Q: The target is an amidohydrolase from Planctomycetota.

Target sequence: MTPEDAVQRCNTILAHAWMVRTFLKHADEVQDNEDMLDVPRTLYDSIRAVEPAYQRGDHADYLRRLKGKLPKLRRAAEHFAAHFRDFSPHTNFEMADLSLRGVVRELEEVFSALALPPG

Starting minibinder: MKKKINEKELEEFVEILKELEKEMMELAKKFGYGPYTKFLFEAFGIIFKEAIEALKEGDIDGFFFYVRYFFAFIKRLRRFV

The predicted pose of the binder on its target:
Amino acid sequence: MTPEDAVQRCNTILAHAWMVRTFLKHADEVQDNEDMLDVPRTLYDSIRAVEPAYQRGDHADYLRRLKGKLPKLRRAAEHFAAHFRDFSPHTNFEMADLSLRGVVRELEEVFSALALPPG
Amino acid sequence: MKKKINEKELEEFVEILKELEKEMMELAKKFGYGPYTKFLFEAFGIIFKEAIEALKEGDIDGFFFYVRYFFAFIKRLRRFV
Repeated sequence: MTPEDAVQRCNTILAHAWMVRTFLKHADEVQDNEDMLDVPRTLYDSIRAVEPAYQRGDHADYLRRLKGKLPKLRRAAEHFAAHFRDFSPHTNFEMADLSLRGVVRELEEVFSALALPPG
Repeated sequence: MKKKINEKELEEFVEILKELEKEMMELAKKFGYGPYTKFLFEAFGIIFKEAIEALKEGDIDGFFFYVRYFFAFIKRLRRFV
């Protein structure tokens, strides 16, 4: 996988993360729980952190910055998974959990693929 | 970055939004309705509104940020149909 391919892949994965962030930001149940507000904030911060490098076409800087955000993204996904049922039984939050876990898994797959030599 | 847009640019931006809406509607037909599709439509609707607000405020960089992410998300969904 080339750095350019990885950036394009990550960009599509982060588009899904942006949808999740937007849903959670506007959900009353999340707004009423300051601990949970860290989840959409972490998504927002991670996505915005790579935007300048994306605009410059600096694939290495994009990937380095995003890789640095992965531990925080993973913790946010785990935190949401552990707690979302505390405020809501609604299927939308279960789907947000599945989506968020999928985002983290796929990002980790990209960085694992970047660590492998090209065939 | 905020700048004045001319009428031709505005028409182009409106056409971009129309194409996004059309593509999302086509994907919705292929996915069918269920809890996941409902979640995605609610989130999409909020983001679509945010893109329109950016355009109304003259925040063209913000508008294109949202548009780029919409296209990327649609591209991601098309892989499942």

All structures and binding changes here are computed predictions, not experimental observations.

The first candidate is E42S+E50D+Y66S. Binder E42 hydrogen-bonds to target N92, E50 grazes target R21, T22 and H26, and Y66 rests on target W18. What happens?

A: Predicted affinity is essentially unchanged, so the starting design stays. S42 lies against target F23, D50 remains peripheral, and S66 makes no lasting contact. The lost interactions may be dispensable, or the changes may offset each other.

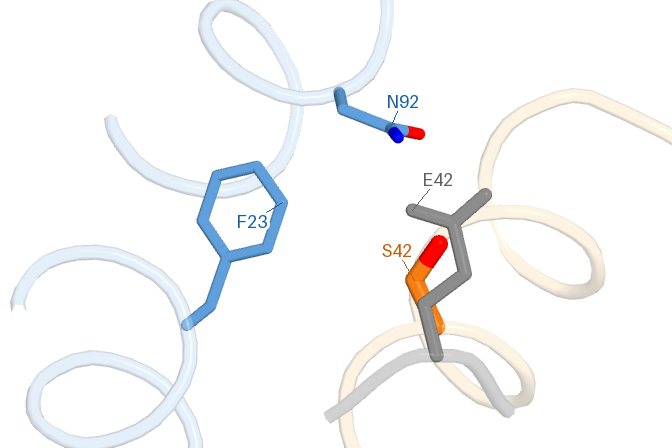
E42S near target F23 and N92, with the old side chain gray, the new one orange and target residues blue. Dashes in these pictures mark polar contacts in a single prediction; the text follows the consensus of the predictions, so the two can differ.

Q: What about F65M, in binder helix 3, where phenylalanine packs against target W18, R48 and E51?

A: It is an equally good predicted binder and is not adopted. Methionine reaches the same residues, suggesting that a flexible hydrophobic chain can stand in for the ring.

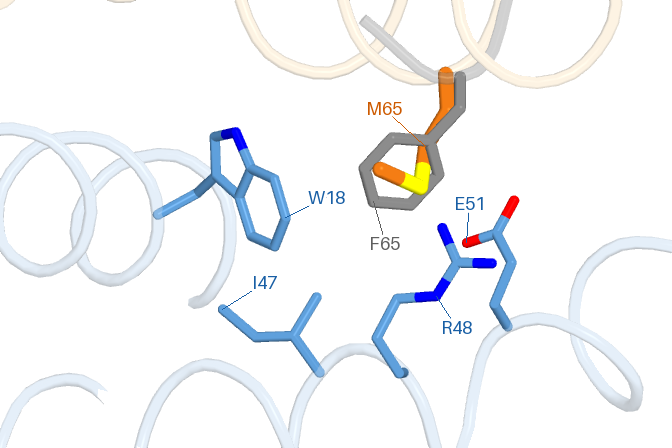
F65M with target W18, I47, R48 and E51.

Q: Binder R68 forms a salt bridge with target E51, hydrogen-bonds to N11 and leans on Y54. How does R68E fare?

A: It is expected to reduce affinity, and no reliable binding arrangement emerges. A negative charge facing target E51 probably turns attraction into repulsion.

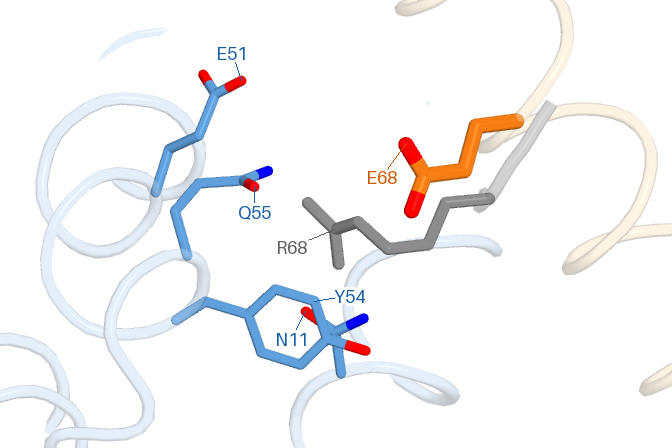
R68E with target N11, E51, Y54 and Q55.

Q: And F44M+R68K+F73W? Besides replacing that arginine, it changes F44, which touches target M19, and F73, which covers target A15, H16 and M19.

A: This is a poorer predicted binder, with an uncertain placement. Lysine keeps the charge but lacks arginine's broad hydrogen-bonding group, and tryptophan may crowd the site. No single substitution can be blamed.

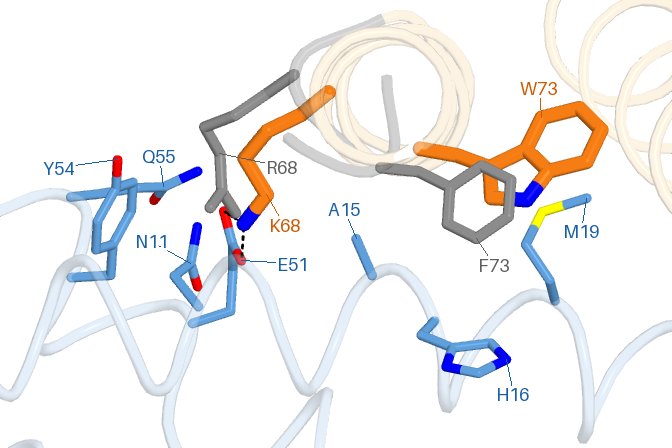
R68K+F73W with target N11, A15, H16, M19 and E51.

Q: E50S+F65D+F73A alters the peripheral glutamate and the rings lying on target W18 and M19. What follows?

A: Affinity is expected to fall, and the new contacts cannot be trusted. Plausibly, aspartate is unwelcome near target E51 and alanine leaves a gap.

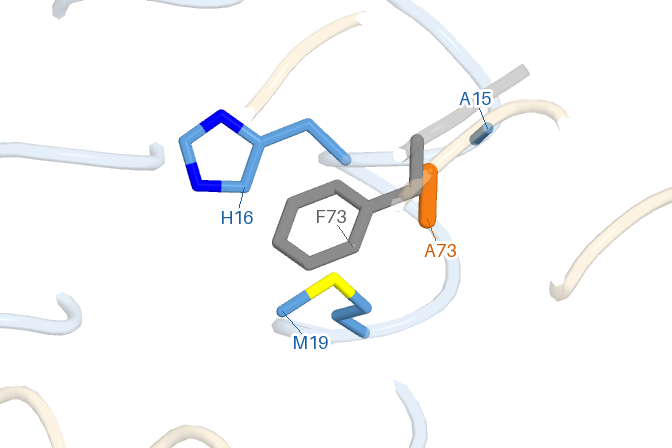
F73A with target A15, H16 and M19.

Q: How about F44L+E50W+R68N, replacing residues that meet target M19, T22 and E51, respectively?

A: The result is a poorer predicted binder without a dependable pose. Short, neutral asparagine cannot form the salt bridge, though the other substitutions may also matter.

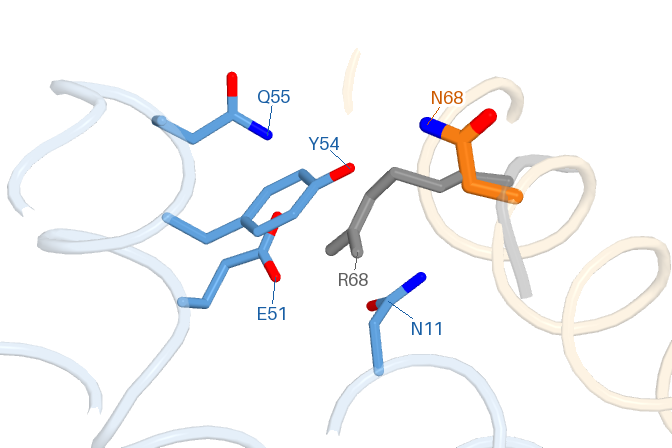
R68N, laid onto the earlier design's pose, with target N11, E51 and Y54.

Q: What does R68M do alone at the site beside target N11, E51 and Y54?

A: It is expected to reduce affinity, leaving the binder's position unclear. Methionine offers length without charge, so reach alone seems insufficient.

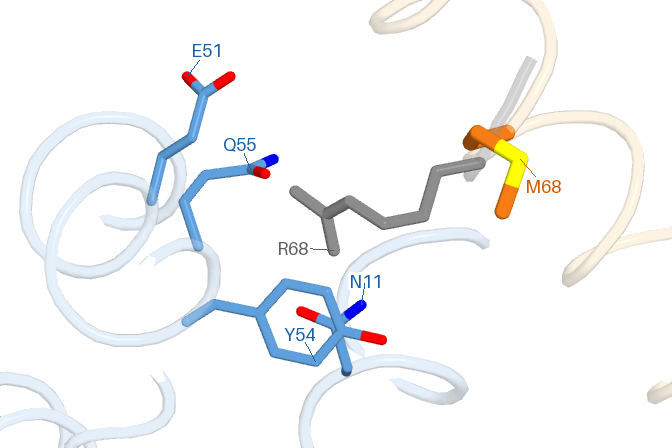
R68M with target N11, E51 and Y54.

Q: And R68L, at that same partner of target E51?

A: Leucine also gives a poorer predicted binder with no settled pose. Hydrophobic packing apparently cannot replace arginine's polar interactions.

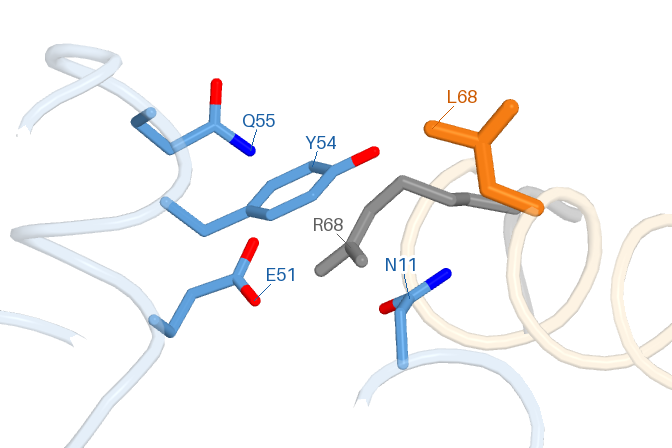
R68L, overlaid on the earlier design's pose, with target N11, E51 and Y54.

Q: F44M+R68F+R79Y changes the contacts with target M19 and E51, plus an arginine near the like-charged target R9. What is the outcome?

A: The combination is expected to reduce affinity, and its geometry is unreliable. Any relief of repulsion at position 79 is probably outweighed by losing R68.

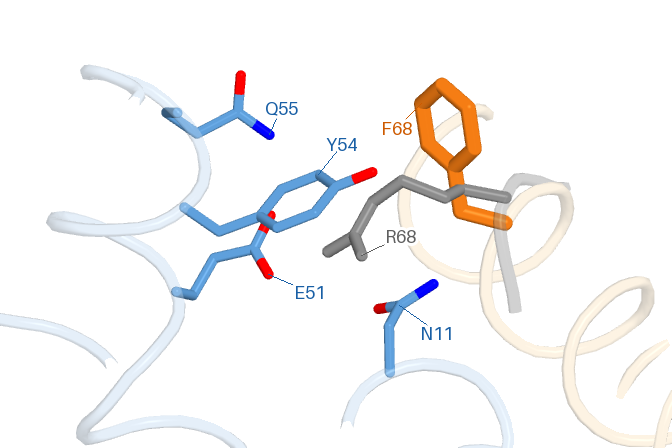
R68F, placed on the earlier design's pose, with target N11, E51 and Y54.

Q: F39, in binder helix 2, nestles among target V20, F23, M95 and A96. What of F39Q+F65Y+R68L, which also changes the residues facing target W18 and E51?

A: It is a far poorer predicted binder, with no credible pose. The drop exceeds that of R68L alone, perhaps because polar glutamine suits the hydrophobic patch badly, although F65Y could contribute.

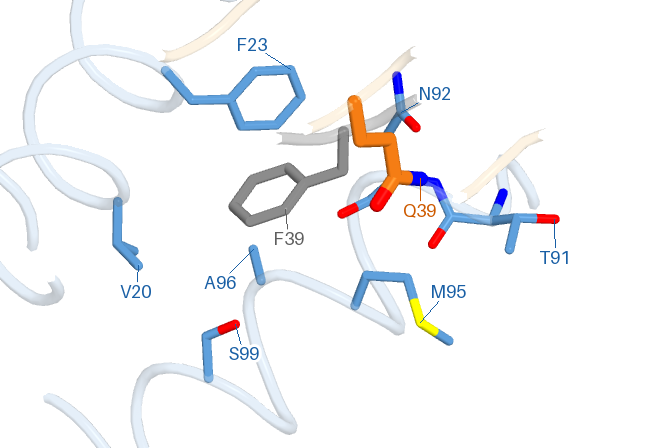
F39Q, superposed on the earlier design's pose, with target V20, F23, M95 and A96.

Q: Binder R76 touches target T12, hydrogen-bonds to H16, pairs with E106 and sits near R9. What does R76Y do?

A: It is expected to enhance affinity greatly and becomes the best design so far. Y76 packs against target T12, I13, H16 and E106, hydrogen-bonding to the last two. Tyrosine likely helps by broadening the packing and removing repulsion from target R9 while preserving polar contacts.

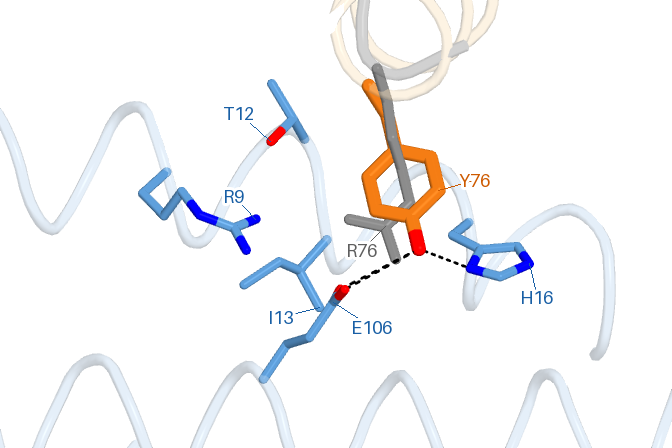
R76Y with target R9, T12, I13, H16 and E106.

Q: On that background comes F44Y+I46Q+R79K. F44 contacts target M19, I46 lies on target T22 and H26, and R79 adjoins target R9. How does it compare?

A: It is a much poorer predicted binder. Q46 hydrogen-bonds to target H26 but leaves T22, Y44 only brushes M19, and K79 disengages. Binder Y76 also loses its bond to target H16. Added polarity may weaken helix 2's hydrophobic packing.

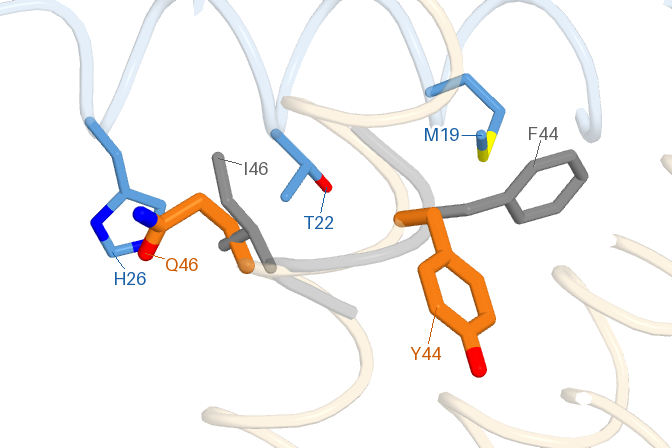
I46Q+F44Y with target M19, T22 and H26.

Q: What about F65P, replacing the ring against target W18, R48 and E51?

A: A large reduction in affinity is expected, with no trustworthy arrangement. Proline probably distorts helix 3 as well as removing packing surface.

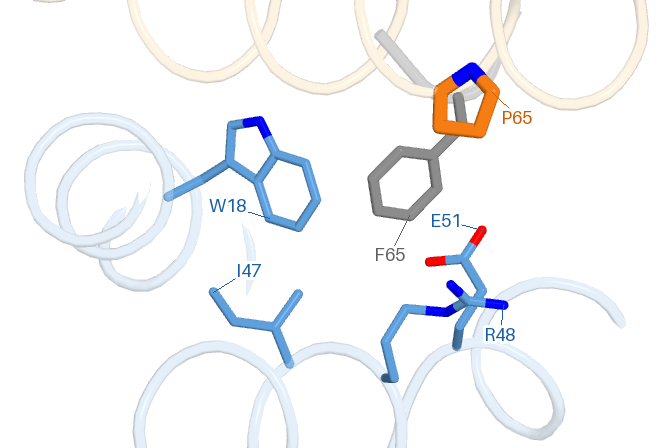
F65P with target W18, I47, R48 and E51.

Q: In Y69N+F73Q+K75E, the outgoing Y69 touches target L14, A15 and I47, F73 covers target A15, H16 and M19, and K75 meets target T12. What happens?

A: This better predicted binder becomes the best design so far. N69 packs on target A15 and W18, Q73 hydrogen-bonds to H16 and the backbone of A15, and E75 only skims T12. Binder F39 and L40 now reach target M19, and Y36 bonds to target S99, though Y76 loses its H16 bond. Smaller polar side chains may let the helices settle differently, but the credit cannot be divided.

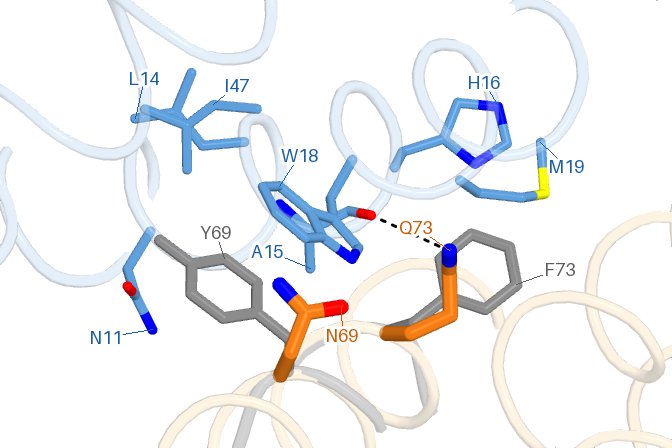
Y69N+F73Q with target A15, H16, W18 and M19.

Q: Next is I46V+F65E+N69K. I46 contacts target T22 and H26, F65 target W18, I47, R48 and E51, and N69 target A15 and W18. The result?

A: It is expected to reduce affinity sharply. V46 keeps its contacts, but E65 loses the packing and faces the like-charged target E51. K69 pairs with E51, while binder R68 loses that salt bridge and Q73 its backbone bond. Disruption around target E51 is the likeliest cause.

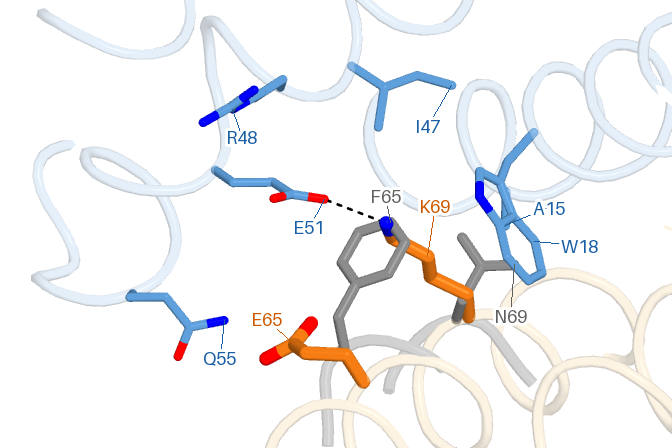
F65E+N69K with target A15, W18, R48 and E51.

Q: What about I46L+I47V+R79K? Binder I46 rests on target T22 and H26, binder I47 on target M19 and T22, and R79 pairs with target E106 near R9.

A: It is expected to enhance affinity and becomes the best design so far. L46 packs on target F23 and H26, V47 retains its predecessor's contacts, and K79 loses the salt bridge while staying near R9. Better hydrophobic fit is plausible, but the contacts do not clearly explain the gain.

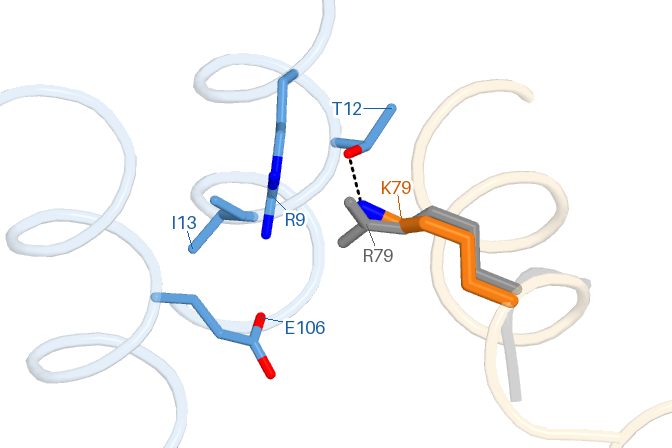
R79K with target R9, T12, I13 and E106.

Q: Binder F70 has no lasting contact with the target. What does F70L do?

A: It gives a poorer predicted binder and is dropped. L70 also stays clear of the target, yet contacts shift elsewhere: binder E50 loses a salt bridge to target R21, and F39 leaves target M19. The ring may support the binder's own fold.

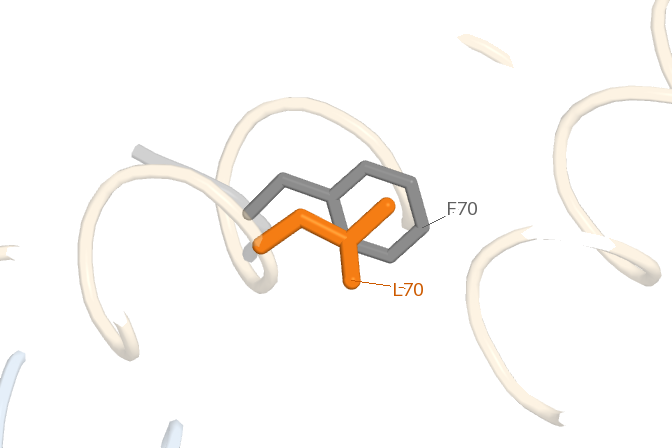
F70L, with no target residue close enough to be drawn.

Q: Which design is best overall?

A: The one carrying I46L+I47V+Y69N+F73Q+K75E+R76Y+R79K, a far better predicted binder than the start, with a confidently modelled interface.

Final sequence: MKKKINEKELEEFVEILKELEKEMMELAKKFGYGPYTKFLFEAFGLVFKEAIEALKEGDIDGFFFYVRNFFAQIEYLRKFV

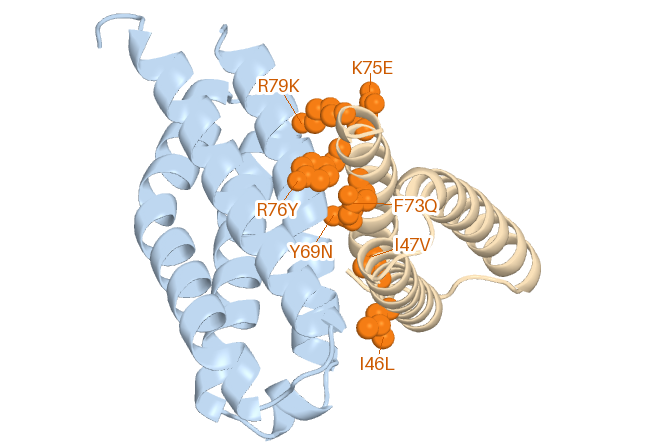
The final complex, with the target pale blue, the binder pale orange and side chains that differ from the start as orange spheres.

Q: What does this target want from a binder?

A: The predictions most clearly favor tyrosine at binder position 76, against target T12, I13, H16 and E106, and arginine at 68, paired with target E51. Position 65 suits phenylalanine or methionine beside target W18. Along helix 2, they favor hydrophobic residues at 39, 44, 46 and 47 over target M19, T22 and F23. Asparagine at 69 and glutamine at 73 suit the region around target A15 and H16, though they are supported only as part of a group. The predictions argue against replacing R68, putting acidic residues near target E51, placing proline at 65, making helix 2's hydrophobic face polar, or trimming F70 to leucine just because it misses the target.